# Substitutions in a minibinder against a Haloarchaeobius SRPBCC protein

The target is an SRPBCC domain-containing protein from Haloarchaeobius.

Target sequence: MNEVEAAIEIDAPVDVVWTVLTDFEQYSEWNPYITAASGAATEGSRVEIRLTAQGGRTIRLAPQLDTVIENEVLEWSAQYLAPRLFHERHTIELEPSDDAETRVVQRVSFTGISADQMFSEASIRDGIEAMNQALKERTESLVVL

Starting binder: LNIKPKKPMEKRSIAAVVFMLKVVEKNIKLLGGADPDLSKRRINGSIKTIKRILGKYYTGIPQ

Modelled complex:
């Protein structure tokens, strides 16, 4: 089993961070890793996303939202077959560290990476780190008075 | 209303309430659009969120 993790501290209330994360139609405005998303942020629903893969290619996936706990957890799973089965589970956890500060942890567990990969551990780590930084910048910009 | 302060409201939380009000206003305009049920859920969720944020700083916020 391969797993990557990235964490960030955001100077915004958890409610704002959650609102940005679940507004899938706006992902193309801020998210460098999940460059587009659509669908409802409801548990058991299928959403469509575009991911940045290794080599700068965009890959379309249709993950199912396995867990949606308001202000706490957004988790999905997806499978991709071309030519080998790739399976991922992506978990985003929010923890309020203060009434106006939030810790975000992203974890991606995955199988099916091979030598001719569209995804690598490094490309996934770079992706979720870039996403975390962009989420921080977006959400903090929304709470500046 | 019997609204009483618990602690001073942080500036970022005030800004968060303003942001959530803008989400409500946007989704009110979208009620005549392609997915009114989604817009209704976003309005109701945003109002609930405003009450939750205010409840960190005040007692007596209507639910």
């Amino acid at each position: 089993m391969n797993e990557v993790e990235a964490a960030i501290e955001i100077d915004a209330p958890v409610d704002v961070v959650w609102t940005v994360l679940t507004d899938f139609e706006q992902y193309s405005e801020w998210n460098p890793y999940i460059t587009a998303a659509s669908g409802a942020a409801t548990e058991g629903s299928r959403v469509e996303i575009r991911l940045t893969a290794q080599g700068g290619r965009t890959i379309r996936l249709a993950p199912q939202l396995d867990t949606v706990i308001e202000n706490e957890v957004l988790e999905w799973s997806a499978q991709y077959l071309a030519p080998r089965l790739f399976h991922e589970r992506h978990t985003i956890e929010l923890e309020p560290s203060d009434d106006a500060e939030t810790r975000v942890v992203q974890r991606v567990s995955f199988t099916g990476i091979s030598a001719d990969q569209m995804f690598s551990e490094a490309s996934i780590r770079d992706g979720i780190e870039a996403m975390n930084q962009a989420l921080k910048e977006r959400t903090e910009s929304l709470v500046v008075l | 209303l019997n609204i009483k302060p618990k602690k001073p409201m942080e500036k970022r939380s005030i800004a968060a309430v303003v942001f959530m009000l803008k989400v409500v206003e946007k989704n009110i305009k979208l009620l005549g659009g392609a997915d009114p049920d989604l817009s209704k859920r976003r309005i109701n969720g945003s109002i609930k969120t405003i009450k939750r944020i205010l409840g960190k700083y005040y007692t007596g916020i209507p639910q």

Every structure and binding outcome here comes from computation rather than experiment.

## Round 1: R42K

In the starting binder, the first template, R42 of helix 2 forms salt bridges with target D23 and E25. The modeled complex suggests that R42K greatly tightens binding, and the variant becomes the template. Lysine keeps both bridges, so the contacts do not explain the gain.

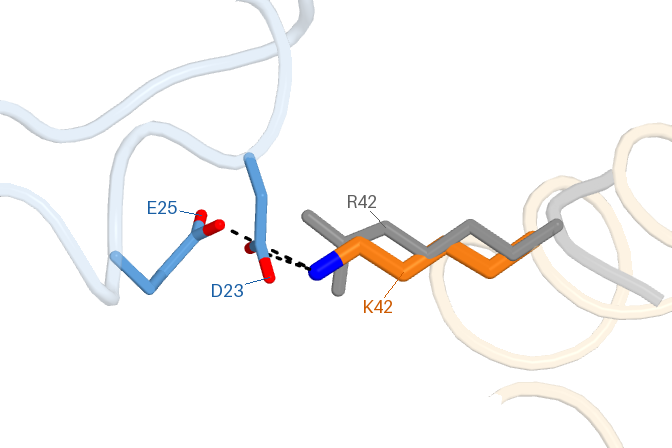
R42K beside target D23 and E25, with the old side chain gray, the new one orange and target residues blue. Dashes in these pictures mark polar contacts in a single prediction; a bond that most other predictions lack is treated as absent in the text.

## Round 2: S13M and A16F

On helix 1, S13 grazes target P13, D99 and A100, and A16 grazes target P13, V16 and V143. Owing to S13M and A16F, the predicted complex weakens sharply. Both new residues meet target P13, and the phenylalanine also reaches A12, V16, L142 and V143. The binder shifts, however, and its R12 stops packing against target D11 and A100, perhaps displaced by the added bulk.

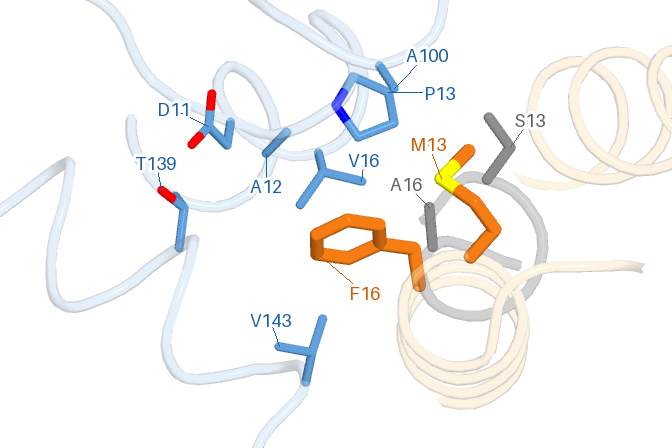
S13M and A16F, with target residues including P13, V16 and V143.

## Round 3: K7R and E10K

In the binder's opening loop, K7 pairs with target D99 and E10 rests against target A100. With K7R and E10K, predicted affinity falls. Both contacts survive and K10 adds a bridge to target D98, but binder M20 leaves target T19. Better charge matching appears insufficient here, and neither substitution can be blamed alone.

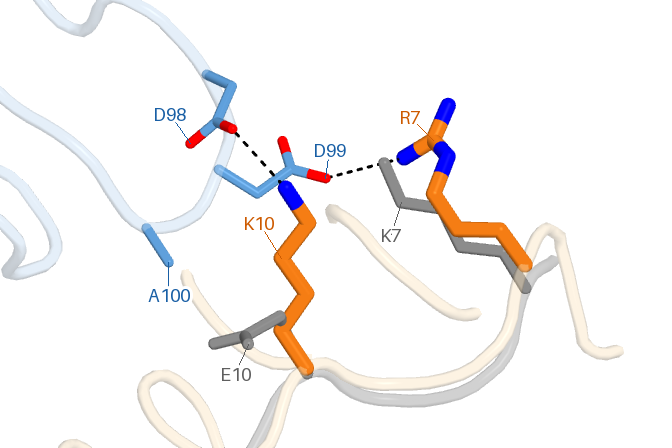
K7R and E10K with target D98, D99 and A100.

## Round 4: K11W and A16M

On helix 1, K11 lies against target L145, while A16 skims target P13, V16 and V143. Carrying K11W and A16M, the binder is predicted to be severely impaired in binding. No reliable pose emerges, so crowding by the larger side chains is only a possibility.

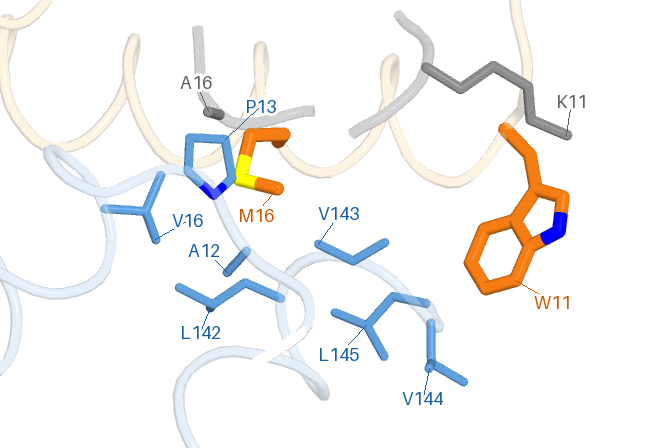
K11W and A16M, with target residues including P13, V16, V143 and L145.

## Round 5: R52V and Y57N

On helix 2, R52 lightly touches target D15, E70 and N71, and Y57 brushes target D99. The form with R52V and Y57N is predicted to perform far worse than the template. It cannot be placed with confidence. Lost positive charge near acidic residues may contribute, as may the modest helix preference of valine and asparagine.

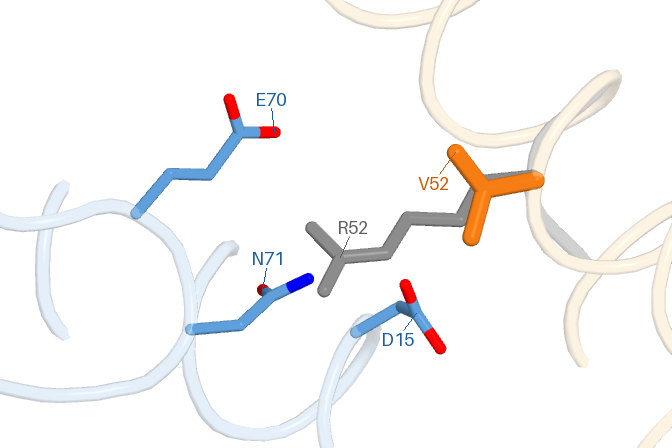
R52V with target D15, E70 and N71.

## Round 6: A15I and F19N

On helix 1, A15 sits against target V143 and L145, and F19 covers target V16, T19 and L142. Together, A15I and F19N seem to hurt modeled binding badly. The binder's position becomes uncertain. Isoleucine may overfill a tight space, while polar asparagine is a poor match for a largely nonpolar patch.

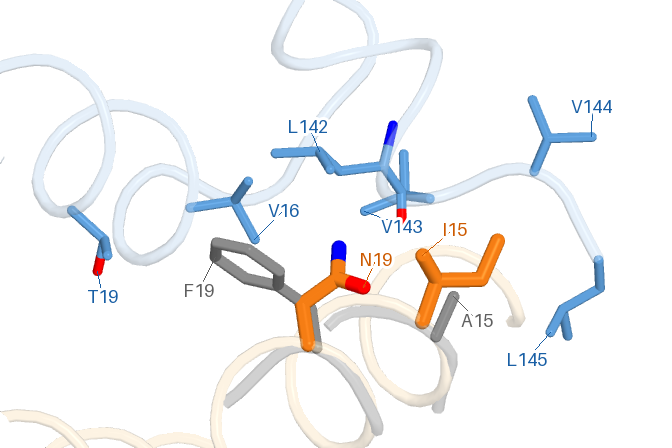
A15I and F19N laid onto the template's pose, with target residues including V16, T19, L142, V143 and L145.

## Round 7: S13E and A16I

Binder S13 just reaches target P13, D99 and A100, and binder A16 just reaches target P13, V16 and V143. The modeled complex suggests that S13E and A16I loosen binding. I16 packs more fully against the same partners, but the binder shifts and its K7 loses the bridge to target D99. Repulsion between binder E13 and that aspartate could be responsible, as could bulk at position 16.

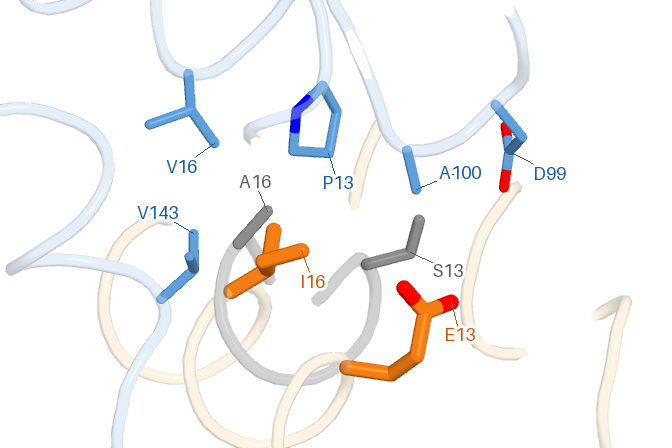
S13E and A16I with target P13, V16, D99, A100 and V143.

## Round 8: K7N

The binder's loop residue K7 forms a salt bridge with target D99. Owing to K7N, the computed complex weakens greatly. Asparagine finds no stable partner, and binder I53 and K56 lose contacts with target D15, although binder M9 gains target D98 and A100. The positive charge probably helps position the binder beyond the loop itself.

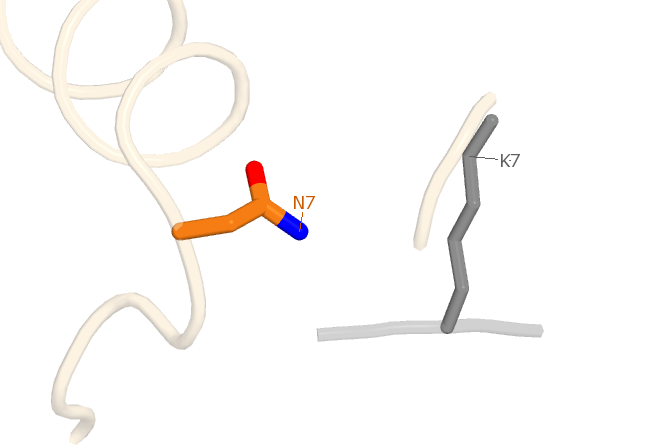
K7N, with the old binder laid onto the new pose and no target residue near enough to draw.

## Round 9: E10V and K26T

Loop residue E10 rests on target A100, and K26 of helix 1 grazes target Q26. With E10V and K26T, predicted affinity rises, and both join R42K in the template. V10 only brushes target D99 and A100, and T26 makes no lasting contact. Elsewhere, binder Y57 gains a hydrogen bond and packing with target D99. Removing a negative charge beside this acidic target loop may help, though the two substitutions' effects cannot be separated.

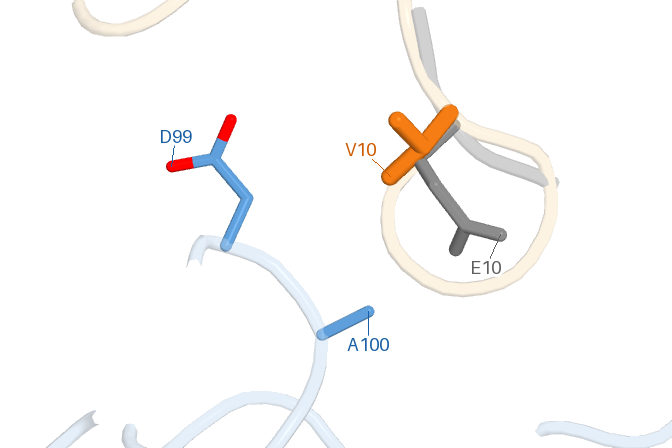
E10V with target D99 and A100.

## Round 10: I53T

I53 of helix 2 leans on target D15. Carrying I53T, the binder is predicted to bind much more weakly than the template. Threonine scarcely reaches the aspartate, and binder K56 loses its bridge to it. The larger, nonpolar isoleucine may support that neighboring ion pair.

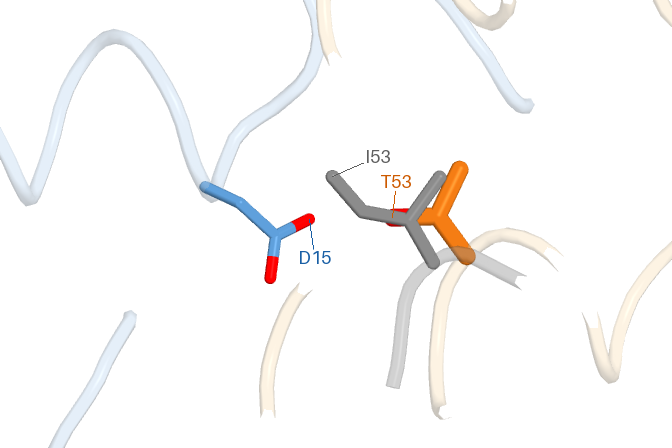
I53T with target D15.

## Round 11: K11Y and T49R

K11 of helix 1 contacts target L145, and T49 of helix 2 contacts target D15. The form with K11Y and T49R is computed to perform far worse than the template. Y11 adds target V144 and R49 bridges to target E70, but the binder moves, separating its A15 from target L145 and its M20 from target T19. The new contacts apparently come at the expense of the existing fit.

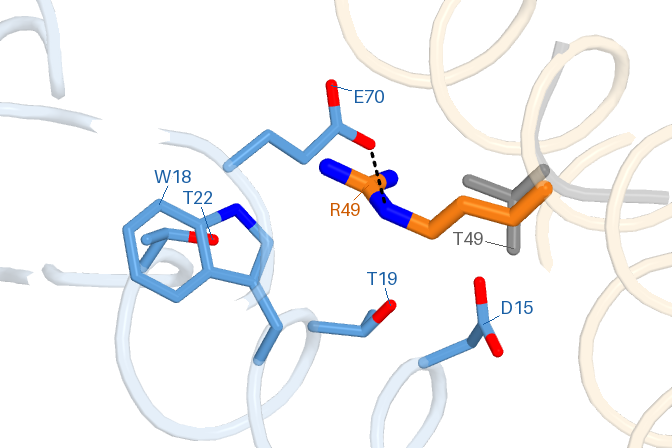
T49R with target D15, W18, T19, T22 and E70.

## Round 12: A15L

The methyl group of binder A15 nestles against target V143 and L145. A15L seems to hurt predicted binding severely. No dependable pose remains, as with the pair containing A15I. Although the surroundings are nonpolar, there is probably room only for a small side chain.

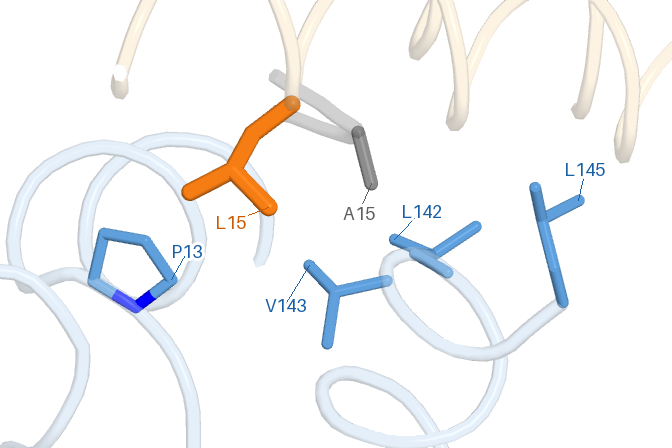
A15L with target P13, L142, V143 and L145.

## Round 13: K42R and Y57H

On helix 2, K42 pairs with target D23, while Y57 lies against target D99 and hydrogen-bonds to it. The modeled complex suggests that K42R and Y57H greatly loosen binding. The pose is too uncertain to show new contacts. The result agrees with the earlier preference for lysine at 42, though the shorter histidine may also miss the tyrosine's partner.

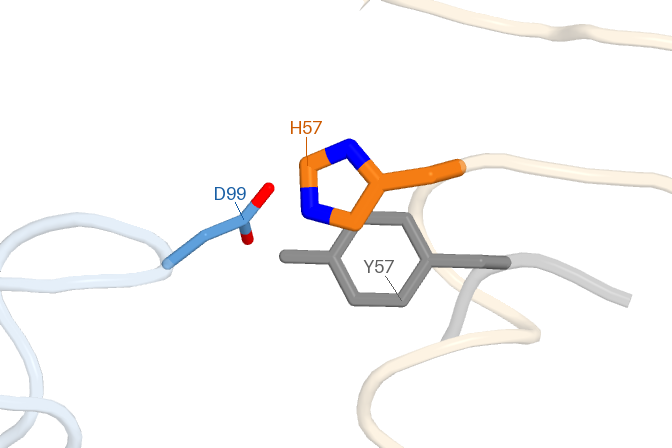
Y57H with target D99.

## Round 14: K56R

K56 of helix 2 forms a salt bridge with target D15. Owing to K56R, the predicted complex strengthens, and the substitution enters the template. The bridge persists and no new partner appears. Arginine's broad guanidinium group may engage the carboxylate better, but the contacts alone do not establish this.

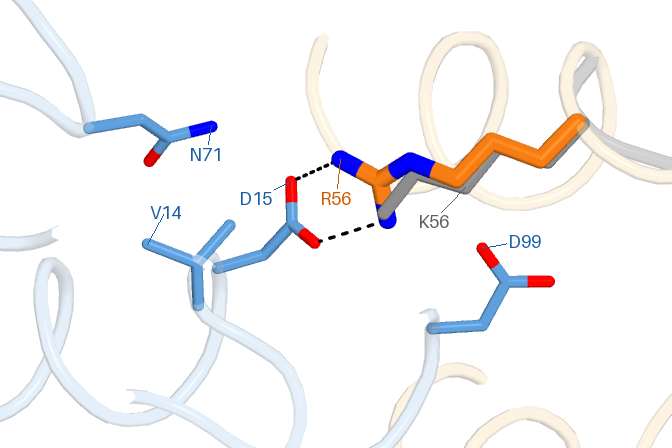
K56R with target V14, D15, N71 and D99.

## Round 15: R12V

R12 of helix 1 bridges to target D11, hydrogen-bonds to the target backbone at D11 and A100, and lies against both residues and target V143. With R12V, predicted affinity falls steeply. The binder has no confident placement, probably because short, uncharged valine cannot reproduce this polar network.

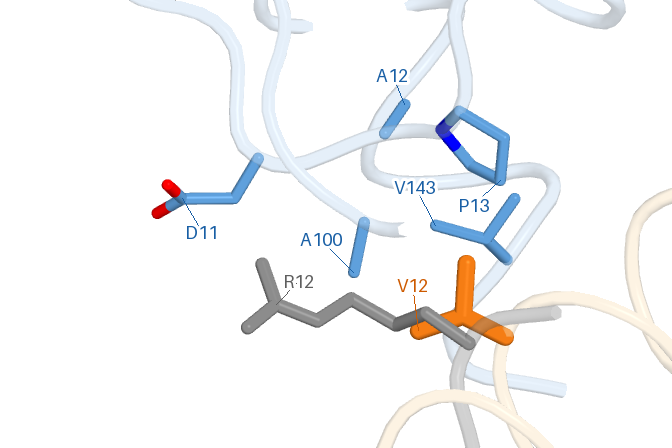
R12V with target D11, A12, P13, A100 and V143.

## Round 16: I53V

Binder I53 rests against target D15. Carrying I53V, the binder is impaired in predicted binding. Valine keeps the contact, and binder I14 gains one with target L145, so the cause is not obvious. Alongside the larger loss with threonine, the result suggests that both size and nonpolar character matter at 53.

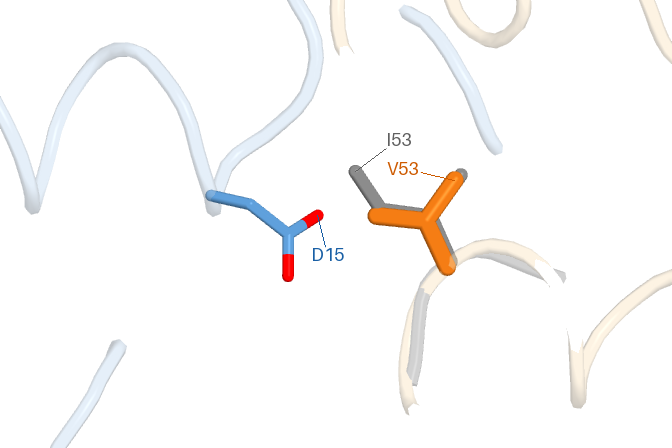
I53V with target D15.

## Round 17: F19Q

The ring of binder F19 spans target V16, T19 and L142. The F19Q form is predicted to perform far worse than the template. Of those partners glutamine keeps only L142, and binder R12 trades its bridge with target D11 for one with target E101. As with asparagine, a polar amide seems unable to replace the ring's broad hydrophobic surface.

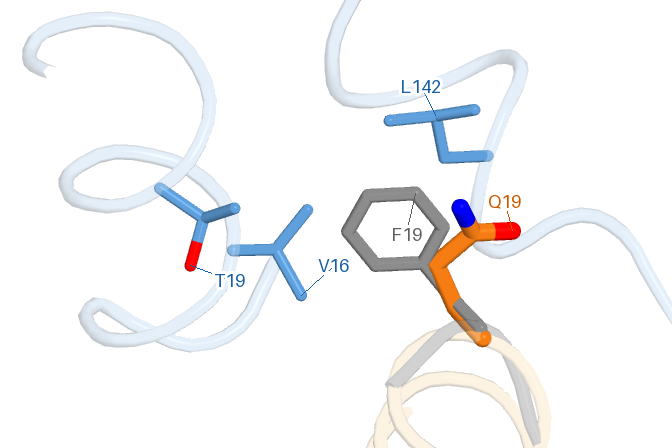
F19Q with target V16, T19 and L142.

## The design with E10V, K26T, R42K and K56R

The best design is the template from round 14, predicted to bind far better than the start, with a confidently modeled interface.

Final sequence: LNIKPKKPMVKRSIAAVVFMLKVVETNIKLLGGADPDLSKRKINGSIKTIKRILGRYYTGIPQ

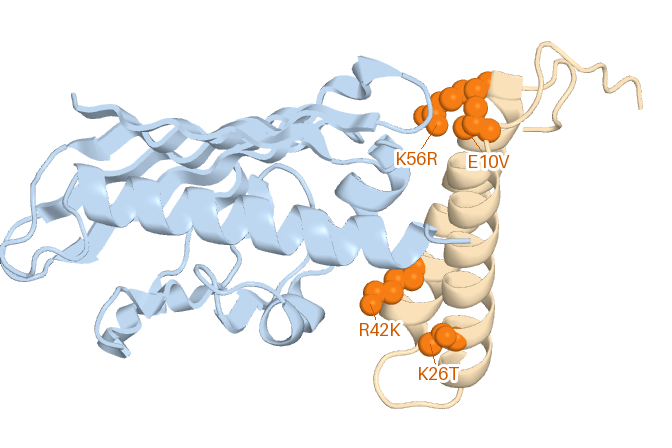
The whole final complex, with the target pale blue, the binder pale orange and side chains that differ from the start as orange spheres.

## What the target wants from a binder

On binder helix 1, the predictions favor arginine at 12 to engage target D11 and A100, alanine at 15 against target V143 and L145, and phenylalanine at 19 across target V16, T19 and L142. Position 16 probably needs to stay small, although its larger replacements all come paired with other substitutions.

Around this core, they favor positive binder residues facing target acids: K7 with D99, K42 with D23, K48 and R52 with E70, and R56 with D15. Charge alone is not enough, since lysine is preferred at 42 and arginine at 56. Binder I53 supplies nonpolar packing against target D15, and binder Y57 a hydrogen bond to target D99.

The predictions disfavor bulk at binder position 15, polar amides at 19, smaller residues at 53, and loss of charge at 7 or 12. More tentatively, they disfavor acidic residues near target D98 and D99, and large side chains that gain contacts while displacing the binder.